The target is a HypC/HybG/HupF family hydrogenase formation chaperone from Alphaproteobacteria: MCIAVPAEVVSSDGMTALVDVYGDRFRVDLTMMSEQVAPGDFLAVQARRFAVTKIAREEAEAARAFFEDIFPELAARVRGAGIEPAP

The starting design is a 92-residue minibinder: HSPEILFLPPSQKKELRKLLRDLKEAVEEGDKEQAKKVLKRIMAAFRKFNDDDVSPSQVESDIYEIFFVPYGDNSDILAFLFDEDIWAEVLN

Backbone model:
Amino acid sequence: MCIAVPAEVVSSDGMTALVDVYGDRFRVDLTMMSEQVAPGDFLAVQARRFAVTKIAREEAEAARAFFEDIFPELAARVRGAGIEPAP
Amino acid sequence: HSPEILFLPPSQKKELRKLLRDLKEAVEEGDKEQAKKVLKRIMAAFRKFNDDDVSPSQVESDIYEIFFVPYGDNSDILAFLFDEDIWAEVLN
Repeated sequence: MCIAVPAEVVSSDGMTALVDVYGDRFRVDLTMMSEQVAPGDFLAVQARRFAVTKIAREEAEAARAFFEDIFPELAARVRGAGIEPAP
Repeated sequence: HSPEILFLPPSQKKELRKLLRDLKEAVEEGDKEQAKKVLKRIMAAFRKFNDDDVSPSQVESDIYEIFFVPYGDNSDILAFLFDEDIWAEVLN
């Protein structure tokens, strides 16, 4: 059973996406995906490089709750595409 | 769209949560012997959850990705957790 950290899509060019994980932003490869992604979508990502599948929002929020229960310091970080946390 | 990634039964999720918290504590305290013990328990738990059909290197990768989220900016914590001495014993 794999555990993947949910990553929120910030933007996409069709072949890669910029994703956000607790304020850490990086590009992932979309070539394994069977469908397009859009800003606000959540992705399961492997090795911080390869998007595997979309995650429903409810499931992404459950995964975040699991991680924040273990690492409560993550709750203070930016969770999303960054619209609101800009000062 | 199946959410297989974190959907363990409640009892297995509780077990994993406790083990990951114990590992976090050992790593933050720099307690190498405790980290080894907890990692062995995590390996056993993943094998139990997957009916012994799990690669040890997949478990190592999962632990890396989990701990990279809070500690990706702290190379000392990651270097401690992935010390060869620890994983040589855990993977055997």

The site combines the target's N-terminus (Met1, Cys2, Ile3), a hydrophobic patch around Val5, Val21 and Tyr22, and a largely helical stretch where Phe66, Ile70 and Phe71 lie beside the acidic Asp69 and Glu73. All structures and binding outcomes here are computed, not measured. Each step alters the best design so far, called the parent.

## Step 1: Leu20Asn

Leu20, in binder helix 1, rests against target Phe66 and Ile70. Leu20Asn is expected to lower affinity sharply. The variant cannot be placed reliably on the target, probably because a polar amide suits this hydrophobic surface poorly.

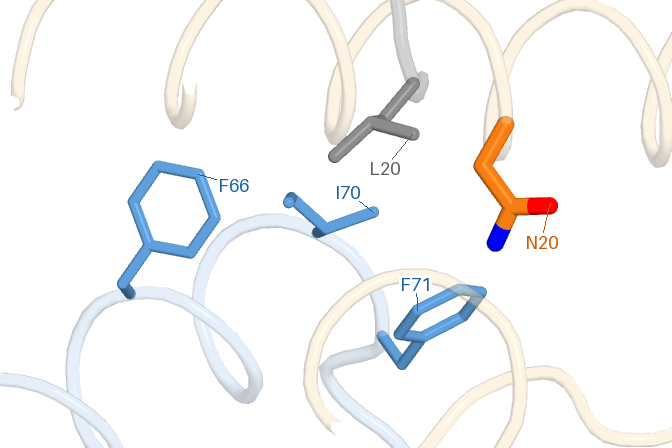
Leu20Asn laid onto the parent's pose, with the old side chain gray, the new one orange, and target Phe66, Ile70 and Phe71 blue. Only one of the repeated predictions is pictured each time, with dashes for its possible hydrogen bonds; the discussion ignores those that don't recur across predictions.

## Step 2: Arg21Lys/Asp62Tyr

Arg21, in helix 1, touches target Ile70 and forms a salt bridge and hydrogen bond with Asp69; binder Asp62, in helix 3, grazes the target's N-terminus. The pair appears to improve predicted binding and becomes the parent. Lys21 keeps the salt bridge, while Tyr62 packs against target Cys2 and Ile3 and hydrogen-bonds to the latter's backbone. The ring's reach may help, though neither change is tested alone.

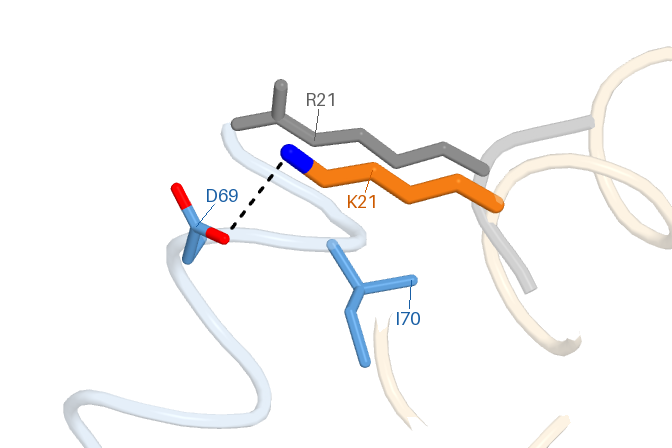
Arg21Lys beside target Asp69 and Ile70.

## Step 3: Leu8Asn/Phe67Ile

Binder loop residue Leu8 touches target Ile3, and Phe67 in binder helix 3 meets target Phe71. With both replaced, binding is expected to decrease. Asn8 hydrogen-bonds to the target's Ile3 backbone, but Ile67 scarcely reaches target Phe71. Lost hydrophobic packing at either position could be responsible.

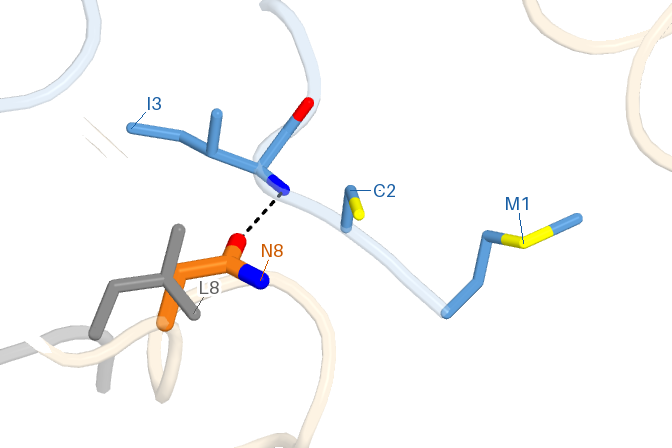
Leu8Asn beside target Met1, Cys2 and Ile3.

## Step 4: Pro70Leu

Pro70, in the loop after helix 3, contacts target Phe71, and its backbone hydrogen-bonds to target Arg77. Pro70Leu is expected to lower affinity. Leucine keeps both contacts and adds target Glu73 and Leu74, but binder Lys21, Lys24 and Val69 each lose an interaction. Its branched bulk may displace these neighbors.

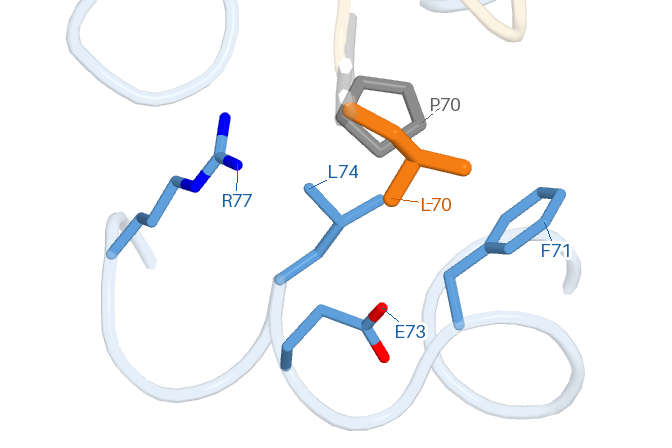
Pro70Leu among target Phe71, Glu73, Leu74 and Arg77.

## Step 5: Pro70Gln

The same proline, against target Phe71 and Arg77, now becomes glutamine. This appears to have little effect on modelled binding, and the parent stays. Gln70 keeps both contacts and hydrogen-bonds to target Glu73, which loses its salt bridge to binder Lys24. The two effects may cancel.

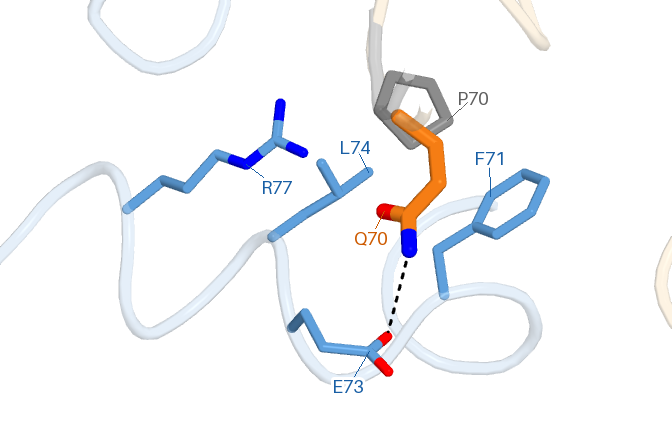
Pro70Gln among target Phe71, Glu73, Leu74 and Arg77.

## Step 6: Arg17Lys/Lys24Ile

In helix 1, Arg17 lies against target Phe66 and Ile70 and pairs with Asp69. Binder Lys24 touches target Phe71, hydrogen-bonds to the Ile70 backbone and pairs with Glu73. With both changed, binding is expected to decrease. Lys17 preserves arginine's contacts, whereas Ile24 retains only the packing, suggesting that the lost polar interactions matter.

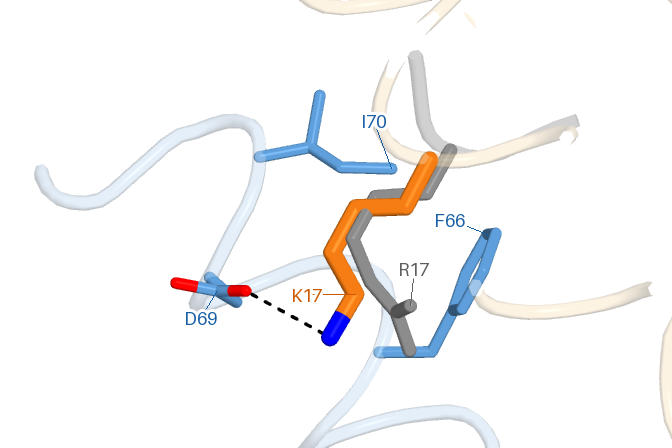
Arg17Lys beside target Phe66, Asp69 and Ile70.

## Step 7: Arg17Lys/Glu65Asp

Arg17, the partner of target Asp69, now changes alongside Glu65, a helix 3 residue bonded to the backbone of target Ala47. The pair is expected to raise affinity and is carried forward. Lys17 adds packing against target Asp69, and Asp65 keeps the hydrogen bond. The credit cannot be divided, but the result points to Lys24Ile as the likely liability in step 6.

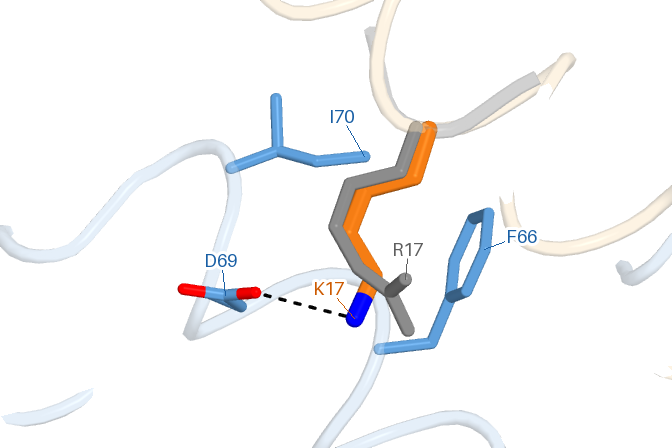
Arg17Lys with target Phe66, Asp69 and Ile70.

## Step 8: Leu16Ser/Pro70Ala

Leu16, in helix 1, leans on target Phe66, while Pro70 meets target Phe71 and Arg77. Shrinking both appears to impair predicted binding. Ala70 keeps proline's contacts, but Ser16 hardly reaches target Phe66, so poorer coverage of that ring is a plausible cause.

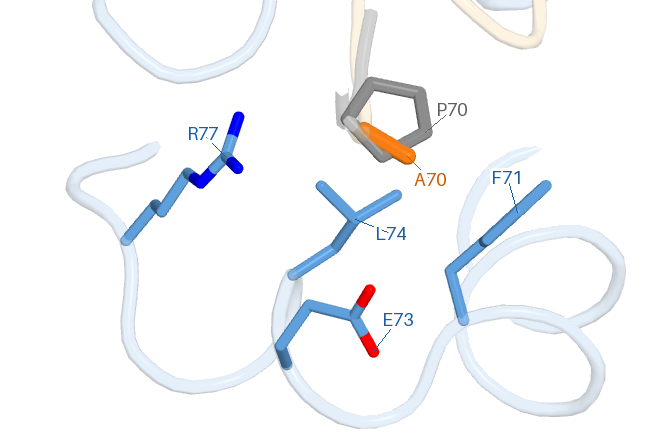
Pro70Ala among target Phe71, Glu73, Leu74 and Arg77.

## Step 9: Phe7Asn/Val69Ile

Binder loop residue Phe7 has no consistent target contact. Val69, ending helix 3, nestles among target Val5, Val21, Tyr22 and Leu74, with its backbone bonded to Arg77. In this variant, binding is expected to decrease. Ile69 keeps all those partners and Asn7 gains none, so the contacts offer no clear explanation.

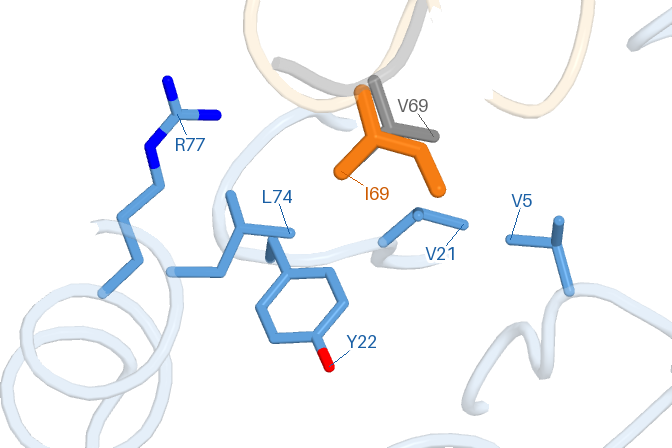
Val69Ile among target Val5, Val21, Tyr22, Leu74 and Arg77.

## Step 10: Leu16Phe/Pro70Leu

Leu16, against target Phe66, and Pro70, against target Phe71, both grow. The pair is expected to lower affinity. Phe16 also reaches target Ile3, and Leu70 adds target Glu73 and Leu74 but loses the backbone bond to Arg77. Pro70Leu was unfavorable alone, so the effect of Phe16 remains uncertain.

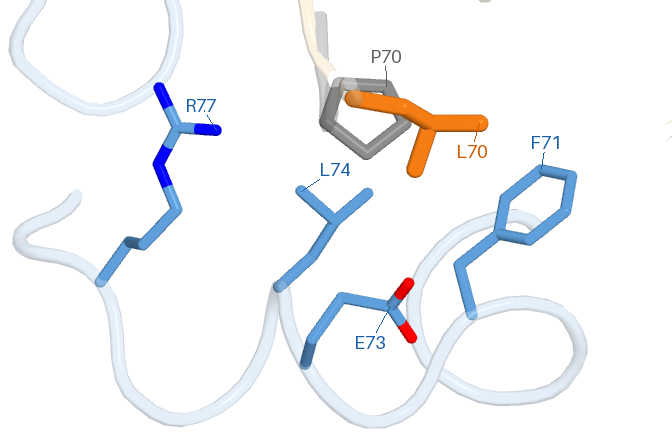
Pro70Leu with target Phe71, Glu73, Leu74 and Arg77.

## Step 11: Val69Met

Val69, in the patch around target Val21 and Tyr22, becomes methionine. This appears to leave predicted binding about the same, and valine stays. Met69 keeps every contact and adds target Phe67. The patch seems to accommodate a longer hydrophobic chain without rewarding it.

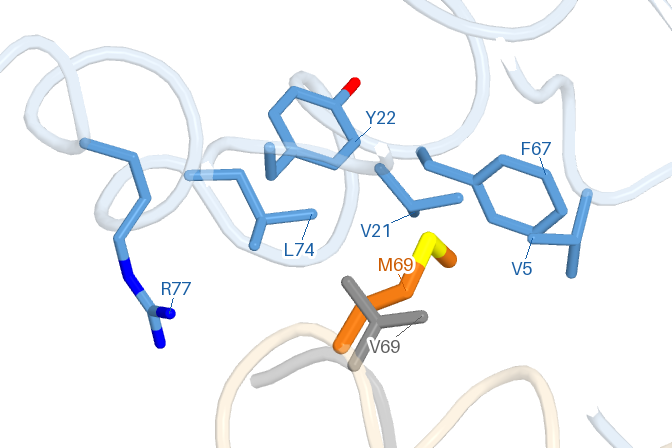
Val69Met among target Val5, Val21, Tyr22, Phe67, Leu74 and Arg77.

## Step 12: Val69Ser

The same valine, in the same hydrophobic patch, becomes serine. Binding is expected to fall far below the parent's. The binder shifts, and Ser69 leaves target Val21, Tyr22, Leu74 and Arg77, instead contacting target Ala4, Val5, Arg48 and Phe67. A small polar side chain probably cannot anchor helix 3 here.

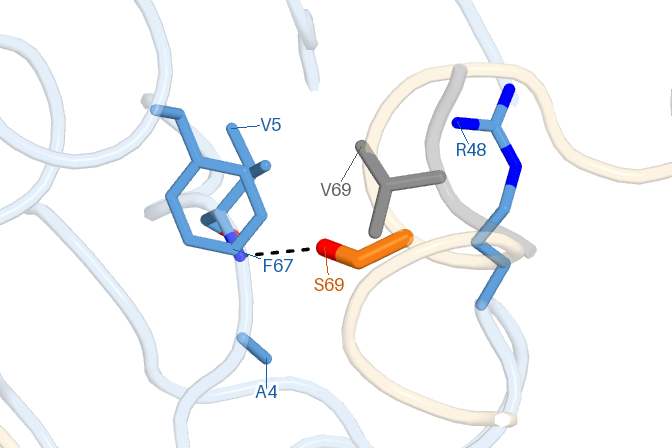
Val69Ser near target Ala4, Val5, Arg48 and Phe67, with the parent laid onto the new pose.

## Step 13: Phe67Trp

Binder Phe67 sits against target Phe71. Phe67Trp is expected to leave affinity essentially intact and is not retained. Tryptophan meets the same ring, suggesting that either aromatic supplies the reach that isoleucine lacked in step 3.

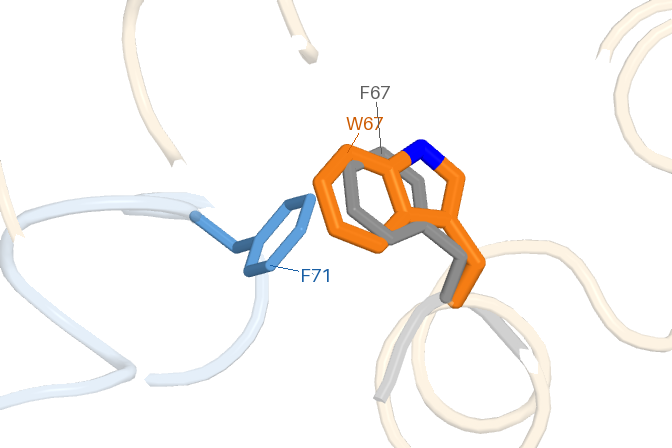
Phe67Trp beside target Phe71.

## Step 14: Ile5Gln

Ile5, in the binder's N-terminal loop, touches target Ala4 and shares a backbone hydrogen bond with target Ile3. Ile5Gln appears to improve predicted binding and is carried forward. Gln5 lies against target Val52 instead, and binder Leu6 leaves target Ile55. The loop may settle more comfortably, though the contacts alone do not explain the gain.

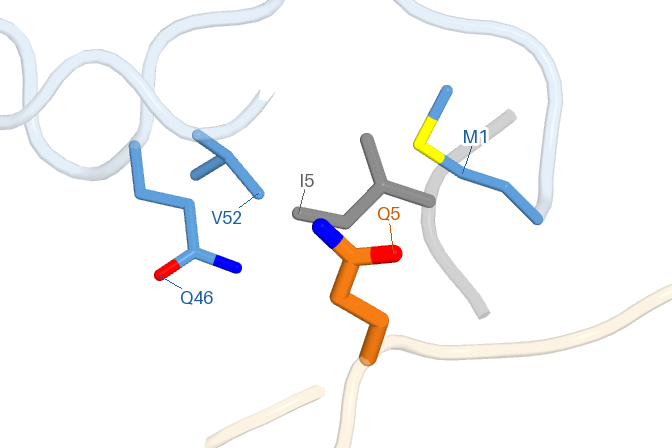
Ile5Gln near target Met1, Gln46 and Val52, with the earlier binder laid onto the new pose.

## Step 15: Lys13Tyr/Pro70Lys

Lys13, in helix 1, touches target Phe66, and Pro70 holds target Phe71 and Arg77. With both replaced, binding is expected to decrease greatly. Tyr13 adds contact with target Ile3. Lys70 loses the bond to target Arg77 and pairs with target Glu73 in place of binder Lys24. Competition for that acid may contribute, but neither change is isolated.

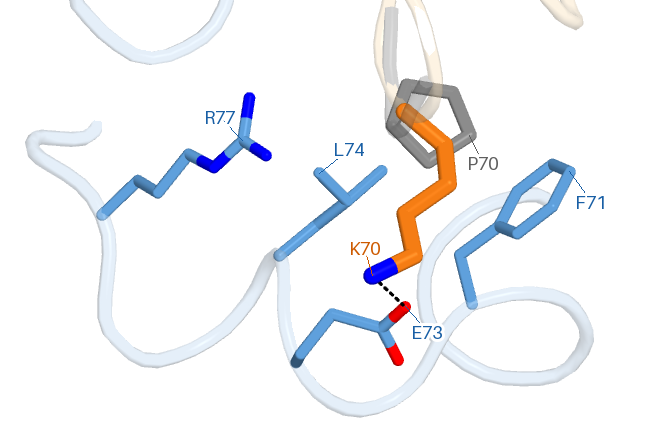
Pro70Lys among target Phe71, Glu73, Leu74 and Arg77.

## Step 16: Lys13Val/Asp65Asn

Lys13 rests on target Phe66, while Asp65 contacts target Gln46 and the Ala47 backbone. The pair is expected to lower affinity sharply. Those contacts survive, and Asn65 adds a hydrogen bond to target Gln46, but the binder shifts and its Val69 loses target Tyr22, Leu74 and Arg77. Removing either charge might underlie the movement.

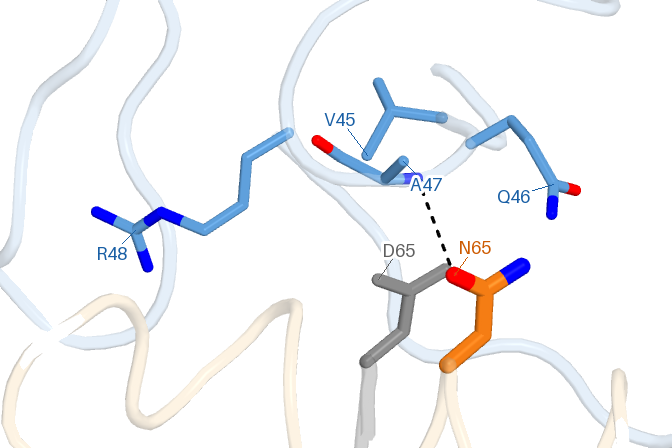
Asp65Asn beside target Val45, Gln46, Ala47 and Arg48.

## Step 17: Val69Met/Asp83Ser

Val69 occupies the target's hydrophobic patch, whereas binder loop residue Asp83 makes no lasting target contact. Changing both appears to impair modelled binding, so the parent stays. Met69 packs as in step 11 and Ser83 gains no partner, but binder Leu6 loses its backbone bond to target Cys2. Asp83Ser may act indirectly, or methionine may suit this newer parent less well.

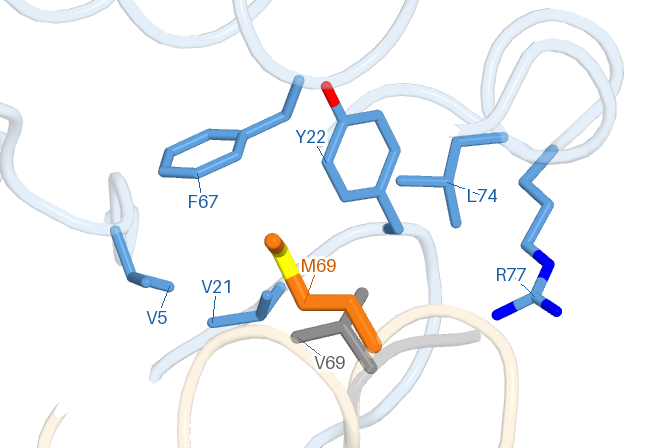
Val69Met with target Val5, Val21, Tyr22, Phe67, Leu74 and Arg77.

## The resulting design

The best design comes from step 14, carries Ile5Gln/Arg17Lys/Arg21Lys/Asp62Tyr/Glu65Asp, and is predicted to bind far better than the start: HSPEQLFLPPSQKKELKKLLKDLKEAVEEGDKEQAKKVLKRIMAAFRKFNDDDVSPSQVESYIYDIFFVPYGDNSDILAFLFDEDIWAEVLN

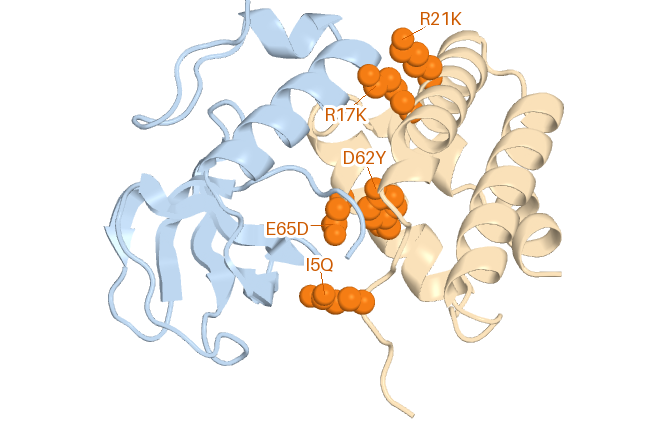
The final complex, with the target pale blue, the binder pale orange, and side chains that differ from the start as orange spheres.

Along binder helix 1, the predictions favor leucines at 16 and 20 covering target Phe66, flanked by lysines. Lys17 and Lys21 pair with target Asp69, and Lys24 with target Glu73, while also packing against nonpolar neighbors.

Around helix 3, they favor an aromatic at 67, a hydrophobic valine or methionine at 69, and proline or glutamine at 70, with the backbone bonds to target Arg77 intact. Glutamine is preferred to isoleucine at binder position 5. Tyr62 against the target's N-terminus and Asp65 beside target Ala47 are also favored, though each arrived with a second change.

The predictions argue against small polar residues at binder positions 20 and 69, against leucine at 70 and, less certainly, against removing the charges at 13, 24 and 65. They do not reward extra contacts that displace the existing anchors.